# Fitting a helical minibinder to a Nudix hydrolase surface

How does a binder grip a patch of small nonpolar side chains ringed by charges? Alanines offer little surface to bury, and charged groups give up their water reluctantly. This site on the Nudix hydrolase domain-containing protein from Arhodomonas aquaeolei poses both problems.

Target sequence: MSTPGRFLGGVAALIENDAGHVLLMRRAAGRDYAPGVWECVTGRLQQGEGFETALHREVHEETGLTVTATALIGTSHFHRGPPSVHTELIGVIYRCRAADPDALRLSAEHDTARWTGTEAGLALAAGSHPAEVWLRRLLLRHRHGPDGTGFELG

Starting minibinder, 63 residues: NDKKILEILKKIHKILAKQLKELAESDDIDEKLISELLKIMFAVEEEIDEEEEKIKKKKEKKQ

The predicted pose of the binder on its target:
């Protein structure tokens, strides 16, 4: 009998304003992973959290915003480092609407943010870093909807 | 030879990515130019995928 797996849990939030633009944030230059890379809100579940509790907590911690989840965009599966039971993550990706987009207040983890249309967002994330490739997949899925290739985006 | 083509395509992609990021971070975004450069970048990505598939098929055929 196989032993059930253990995973880190994760969430991501693609947050829209009233104009249908999405919030992207640039990782601060001093960070050890992917400095200067643009991303949406992401975070890990704490023990005892479900996905939606973690979603609202991470969004508030990173942006100060209150959001409503309006859809599931997809899921994630990847390793945060070398493959092991301690690095394997599964997560869900939400589309969200900001209650008050002007209330945006970044934490020190990001040095700037923009509400962008999809093509400007794709351009901000145009590089070959795995986080950038993932974000472009997410933005294209957000724009075009499901395309029959499944919901796991990476 | 396929590996050399792949290396060149990846260099082209890197150049395009740098230009796209600079344009998108500017104060006066040229959306039309961004759209045109994105079309080119996606075409380069398709060529990269095709070259990677050629290399994969050659390895499978030799096995």
């Amino acid at each position: 009998m196989s032993t059930p797996g253990r995973f880190l849990g994760g969430v991501a939030a693609l947050i829209e304003n009233d104009a249908g633009h999405v919030l992207l944030m640039r990782r601060a230059a001093g960070r050890d992973y992917a400095p200067g890379v643009w991303e949406c809100v992401t975070g890990r579940l704490q023990q005892g959290e479900g996905f939606e509790t973690a979603l609202h907590r991470e969004v508030h911690e990173e942006t100060g915003l209150t959001v409503t989840a309006t859809a599931l965009i997809g899921t994630s599966h990847f390793h945060r480092g070398p493959p092991s039971v301690h690095t394997e993550l599964i997560g869900v990706i939400y589309r969200c609407r900001a209650a008050d987009p002007d209330a945006l207040r970044l934490s020190a983890e990001h040095d700037t943010a923009r509400w962008t249309g999809t093509e400007a967002g794709l351009a901000l994330a145009a590089g070959s870093h795995p986080a950038e490739v993932w974000l472009r997949r997410l933005l294209l899925r957000h724009r075009h909807g499901p395309d029959g290739t499944g919901f796991e985006l990476g | 030879n396929d590996k050399k083509i792949l290396e060149i395509l990846k260099k082209i992609h890197k150049i395009l990515a740098k230009q796209l990021k600079e344009l998108a971070e500017s104060d006066d975004i040229d959306e039309k130019l961004i759209s045109e450069l994105l079309k080119i970048m996606f075409a380069v990505e398709e060529e990269i995928d095709e070259e990677e598939e050629k290399i994969k098929k050659k390895k499978e055929k030799k096995q």

The target's L122, A123, L124 and A126 form the patch, bordered by R26, W38, R114, E119, E132 and R136. The binder lays two helices across it. All structures and binding outcomes here are computed, not measured. Each trial makes one or more swaps in the template, the best design so far.

## 1. L to F at position 20

Here L to F at position 20 is examined, and predicted binding is greatly diminished. On binder helix 1, L20 rests against the target's A123 and A126. The variant cannot be placed reliably on the target, so it is only an inference that the rigid ring fits poorly. L20 stays.

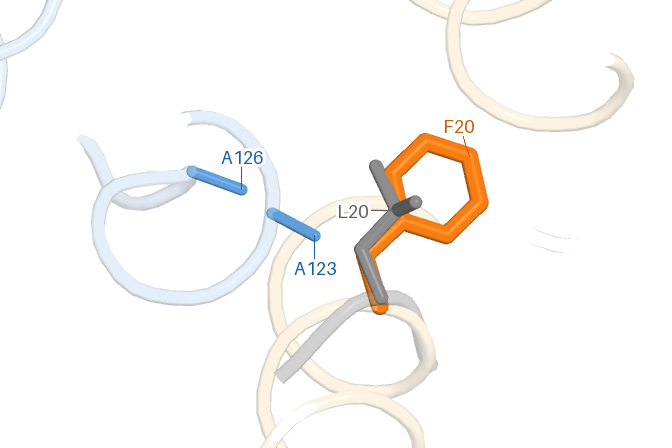
L to F at position 20, with the old side chain gray, the new one orange and target residues A123 and A126 blue. These views use one predicted model apiece and draw its polar contacts as dashes; the description keeps to bonds found in a majority of the models.

## 2. K to A at position 21

The effect of K to A at position 21 on modelled binding is negative. K21 lies against the target's A126 and forms a salt bridge with its E132. Alanine loses both, and a backbone hydrogen bond with target A123 apparently does not compensate. The template keeps K21.

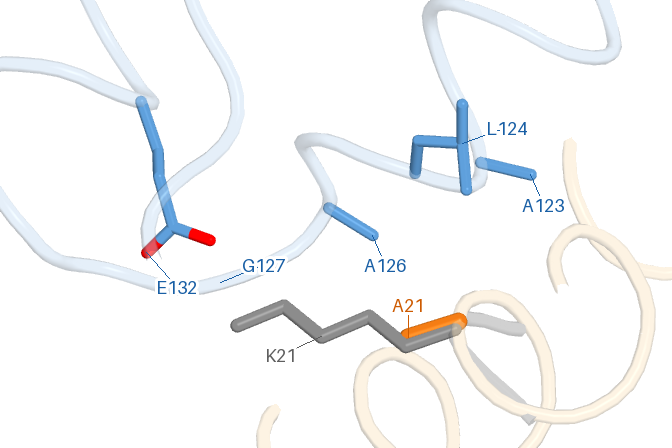
K to A at position 21, with target residues A123, A126 and E132.

## 3. L to M at position 20

With L to M at position 20, predicted affinity is compromised. Methionine meets the same target residues as leucine, A123 and A126, so the contacts do not explain the loss. Its more flexible chain may cost more to hold still. The swap is dropped.

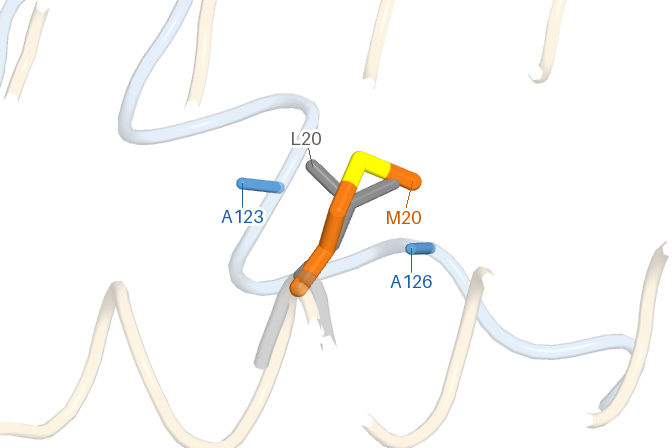
L to M at position 20, beside target A123 and A126.

## 4. A to D at position 24

The variant with A to D at position 24 is predicted to bind far less strongly than the template. A24 nestles against the target's A123 and L124, while its backbone hydrogen-bonds to target R114. No dependable pose emerges for the variant, plausibly because aspartate forces a charge into a tight nonpolar space. A24 stays.

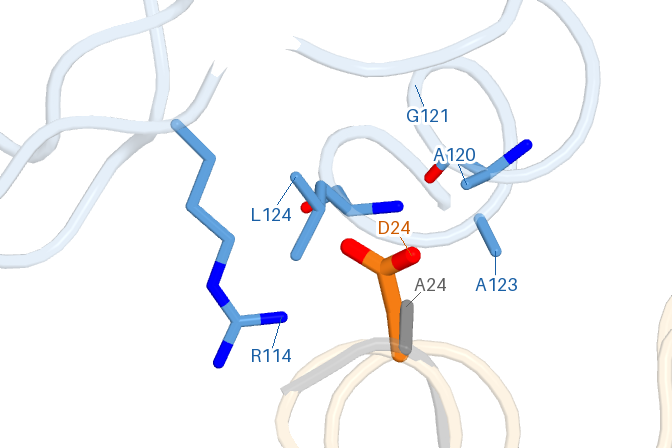
A to D at position 24, overlaid on the template's pose, with target R114, A123 and L124.

## 5. M to F at position 41

Introducing M to F at position 41 raises the binder's predicted affinity. From helix 2, both side chains contact the target's A126 and R136. Since the partners are unchanged, the gain may reflect how a flat ring covers the alanine and the arginine's long side chain. This variant becomes the template.

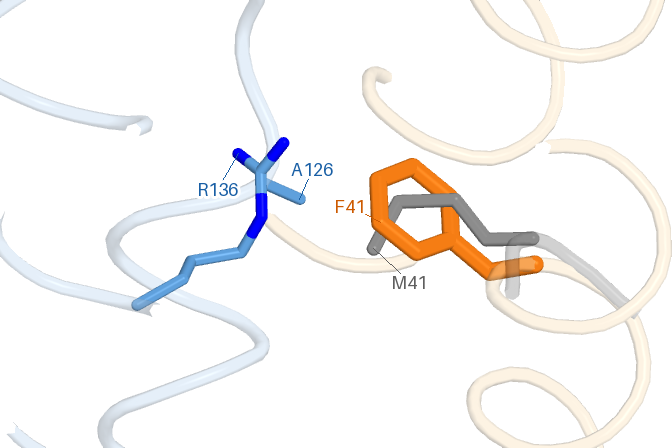
M to F at position 41, with target A126 and R136.

## 6. S to E at position 26

Here the swap is S to E at position 26, and computed binding is essentially unaffected. This binder loop residue only grazes the target's R114, before and after. An opposite charge nearby does not guarantee a salt bridge. The template keeps serine.

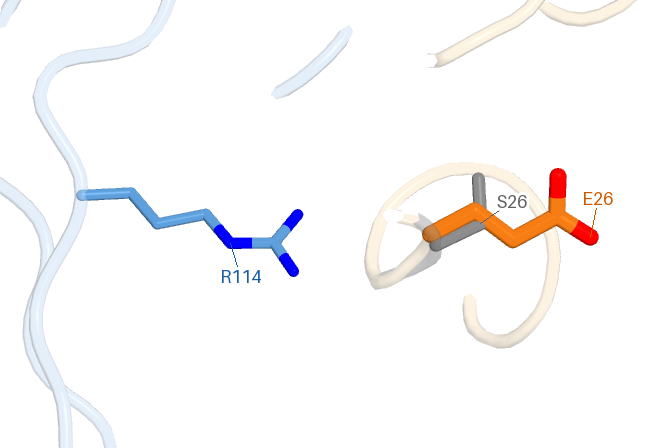
S to E at position 26, near target R114.

## 7. K to Y at position 21

The predicted effect of K to Y at position 21 is neutral. Tyrosine gives up lysine's contacts with target A126 and E132, instead hydrogen-bonding to target W38 and leaning on W38 and L124. Meanwhile the binder's E25 loses its hold on that tryptophan. Gains and losses seem to cancel, and K21 stays.

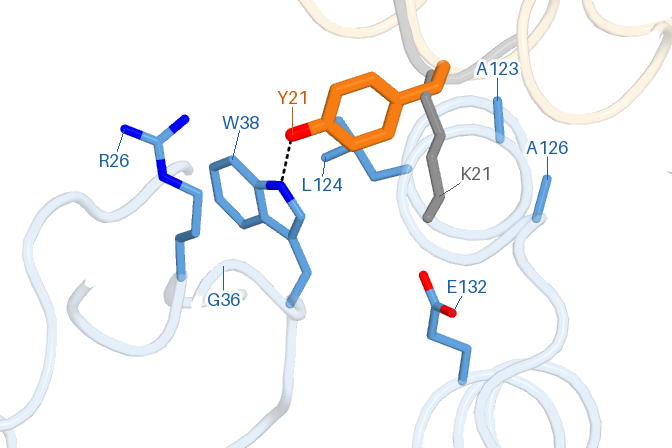
K to Y at position 21, with target W38, L124, A126 and E132.

## 8. L to K at position 33

For L to K at position 33, expected affinity is about unaltered. Neither residue keeps steady contact with the target from this spot on helix 2, so the charge can probably remain in water. The neighboring binder residue I34 picks up a contact with target A123, without evident benefit. The swap is not kept.

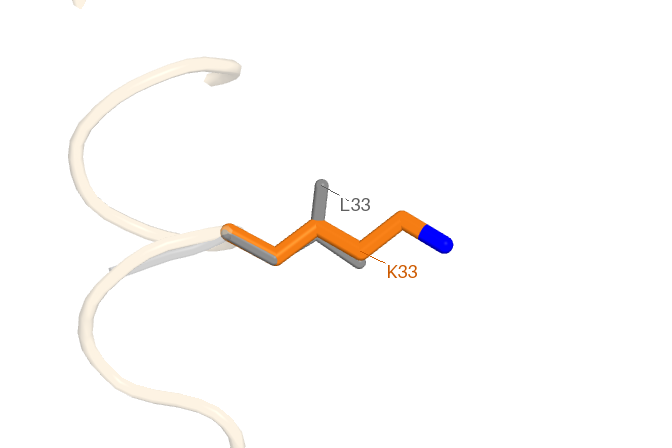
L to K at position 33, with no target residue close enough to draw.

## 9. L to I at position 20

With L to I at position 20, the variant is modelled to bind less strongly than the template. Isoleucine still touches target A123 and A126, and the binder's L38 even gains contact with A123, so the contacts leave the loss unexplained. Branching next to the backbone may suit the helix or the patch less well. Leucine remains.

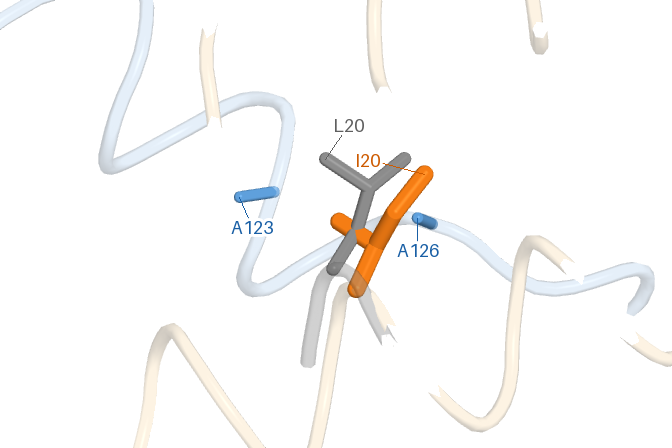
L to I at position 20, beside target A123 and A126.

## 10. K to A at position 21 and L to K at position 38

Introducing K to A at position 21 with L to K at position 38 sharply lowers predicted affinity. In the template, K21 reaches target A126 and E132, and L38 lies on target E119 and L122. The variant has no trustworthy pose. A21 is already unfavorable alone in trial 2, and a charge against L122 may add to the damage, although K38 is not tested separately. Both swaps are dropped.

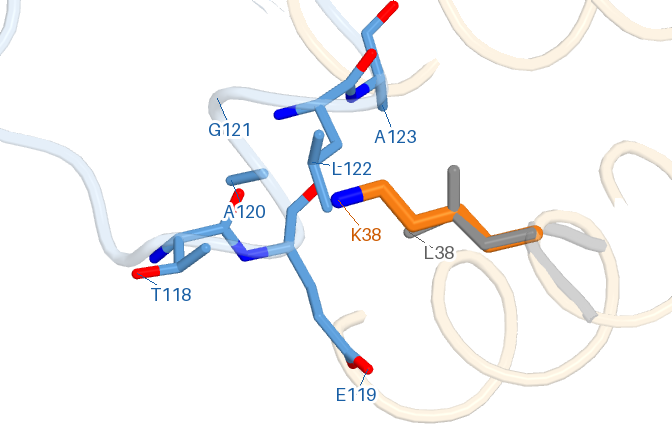
L to K at position 38, overlaid on the template's pose, with target E119, L122 and A123.

## 11. Q to R at position 19

When Q to R at position 19 is examined, predicted binding hardly changes. Neither side chain engages the target steadily. Each step along a helix turns about 100 degrees, so a neighbor of the binder's L20 can miss the interface entirely. Q19 stays.

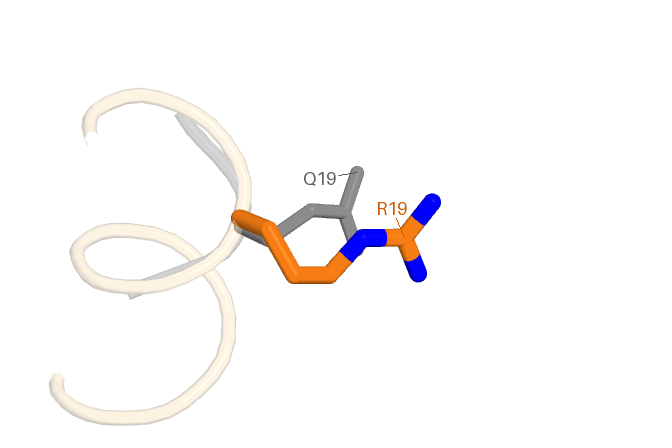
Q to R at position 19, with no target residue within drawing range.

## 12. F to Y at position 41

The effect of F to Y at position 41 on computed binding is neutral. The ring still meets target A126 and R136. Y41 adds a hydrogen bond to the backbone of target G127, and binder K21 adds one to that of A126. Such bonds replace bonds to water, which may be why they bring no clear gain. F41 is retained.

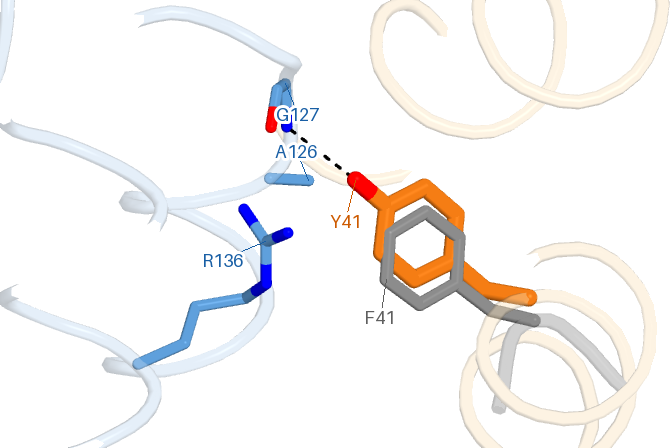
F to Y at position 41, with target A126, G127 and R136.

## 13. E to R at position 45

For E to R at position 45, predicted affinity is roughly unaltered. E45, on helix 2, forms a salt bridge with the target's R136, whereas arginine finds no lasting partner. That even a charge reversal is tolerated suggests the bridge contributes little. The template is unchanged.

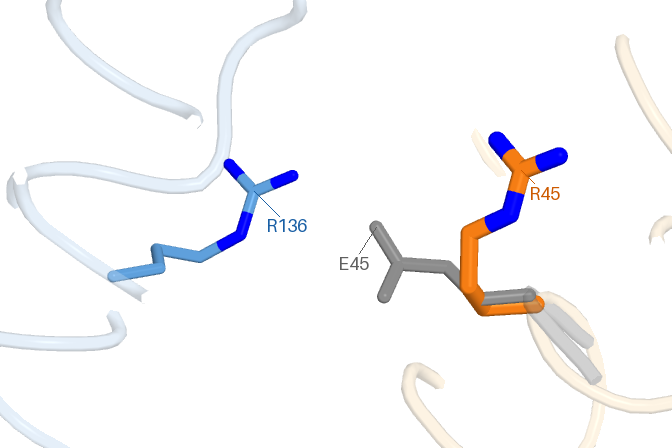
E to R at position 45, near target R136.

## 14. L to N at position 20

The variant with L to N at position 20 is expected to bind far less strongly than the template. Asparagine keeps leucine's contact with target A123 but loses A126. Binder K21 gains a backbone hydrogen bond with A123, and binder L38 now touches it too, without rescuing the design. A shorter, polar amide is probably a poor cover for methyl groups. L20 stays.

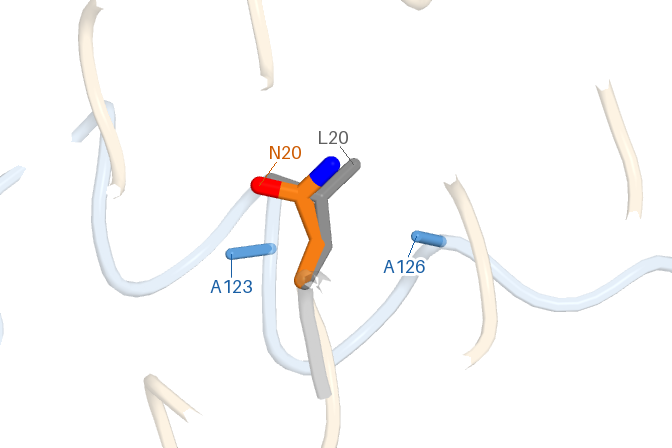
L to N at position 20, beside target A123 and A126.

## 15. E to M at position 25 and S to A at position 35

Introducing E to M at position 25 with S to A at position 35 keeps predicted affinity about level. On helix 1, E25 touches target W38 and L124 and hydrogen-bonds to W38 and, through its backbone, to target R114. M25 lies against these residues without the hydrogen bonds. On helix 2, A35 loses serine's hydrogen bond to target E119. The swaps may each be neutral or may offset one another, and neither is kept.

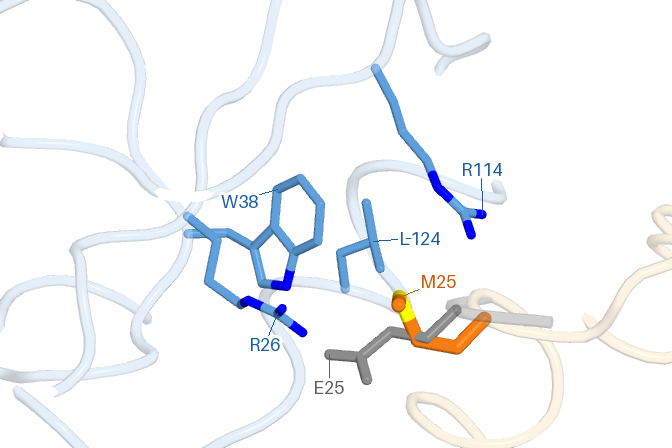
E to M at position 25, with target R26, W38, R114 and L124.

## 16. E to F at position 25

Here E to F at position 25 is examined, and modelled binding is much the same. The ring settles against target W38 and R114 and keeps the backbone bond to R114, but loses glutamate's hydrogen bond to W38 and contact with target L124. Binder H13 and A24 newly touch target G127 and A120, respectively. Packing appears to substitute for polar bonding, and the template stands.

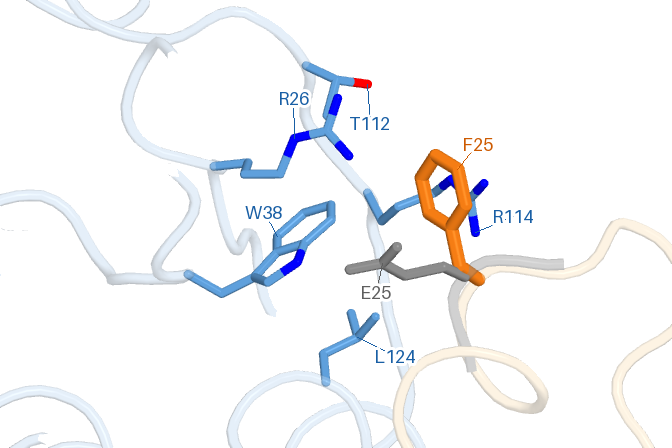
E to F at position 25, with target W38, R114 and L124.

## 17. E to M at position 25 and E to L at position 45

The joint effect of E to M at position 25 and E to L at position 45 on predicted binding is positive. M25 loses the hydrogen bond to target W38 but lies against W38, R114 and L124, preserving the backbone bond to R114. L45 gives up the salt bridge and merely brushes target R136. Binder H13 gains a hydrogen bond to the backbone of target A126 and contact with target S128.

Removing two carboxylates may lower the cost of shedding water, but neither swap is tested alone, so the credit belongs to the pair. Both enter the template.

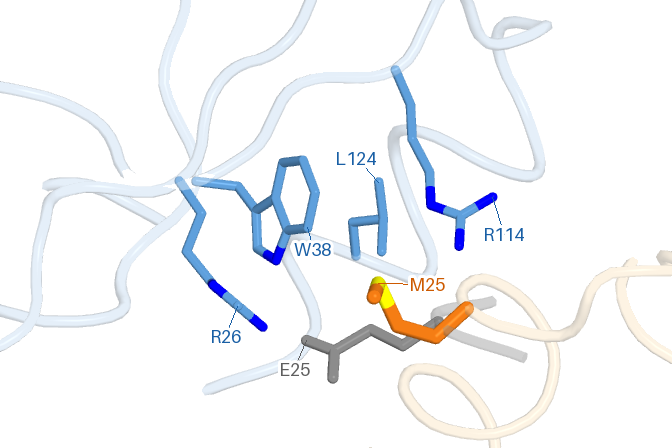
E to M at position 25, among target R26, W38, R114 and L124.

## 18. L to I at position 45

With L to I at position 45, computed affinity is essentially unaltered. Both isomers only skim the target's R136. Shape presumably matters less at this loose contact than at binder position 20, where the same swap is costly. L45 stays.

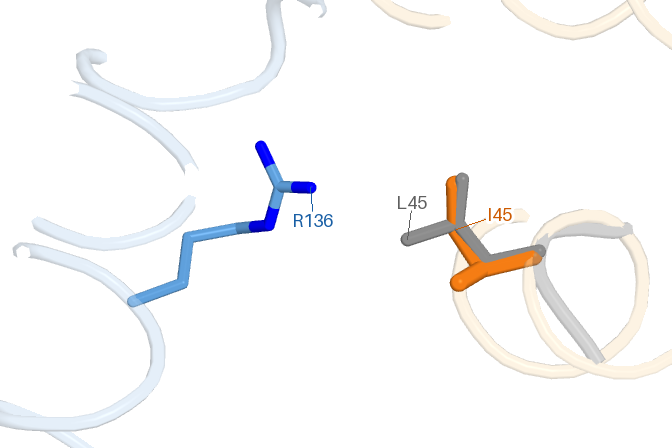
L to I at position 45, near target R136.

## 19. L to F at position 20 and I to V at position 29

The variant with L to F at position 20 and I to V at position 29 is predicted to bind less strongly than the template. F20 contacts target A123 and A126, as leucine does. In the binder's loop, V29 grazes target A120, where I29 has no steady partner. Binder S35 loses its hydrogen bond to target E119. Trial 1 makes phenylalanine the likelier cause, though the effects are not separated here. Neither swap is kept.

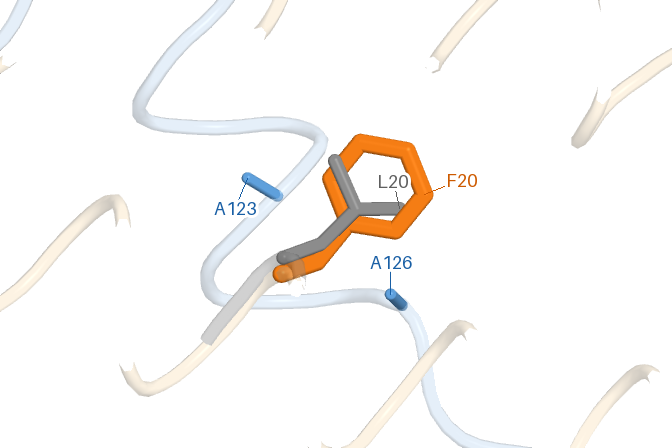
L to F at position 20, with target A123 and A126.

## What this target wants from a binder

The best design comes from trial 17 and carries M25, F41 and L45. It is predicted to bind far better than the starting design, and its interface is modelled with confidence.

Final sequence: NDKKILEILKKIHKILAKQLKELAMSDDIDEKLISELLKIFFAVLEEIDEEEEKIKKKKEKKQ

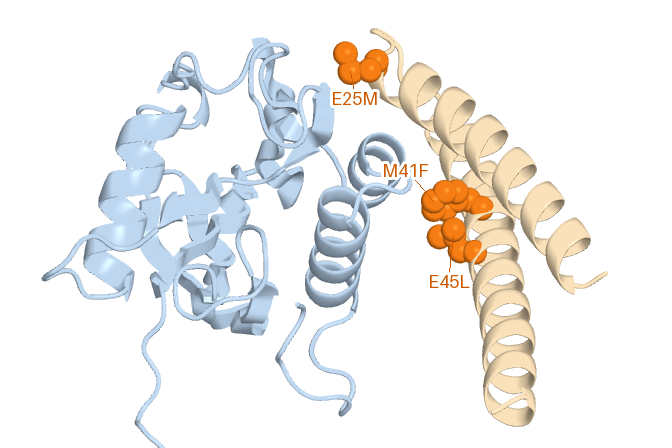
The final complex, with the target pale blue, the binder pale orange and the side chains changed from the start as orange spheres.

The predictions favor a closely fitted nonpolar core. On binder helix 1, A17, L20 and A24 cover the target's A123, L124 and A126. Leucine beats every alternative tried at position 20, and alanine far outperforms aspartate at 24. Position 21 favors a side chain long enough to reach a partner, whether lysine or tyrosine.

On helix 2, L38 and F42 cover target L122, and position 41 favors an aromatic ring against target A126 and R136. Binder positions 25 and 45 accept varied chemistry, with methionine at 25 favored in combination with leucine or isoleucine at 45. Positions 19, 26 and 33 tolerate the charges tried.

The models argue against polar or reshaped side chains at binder position 20, trimming position 21 to alanine, and placing a charge at 24 or, less certainly, at 38.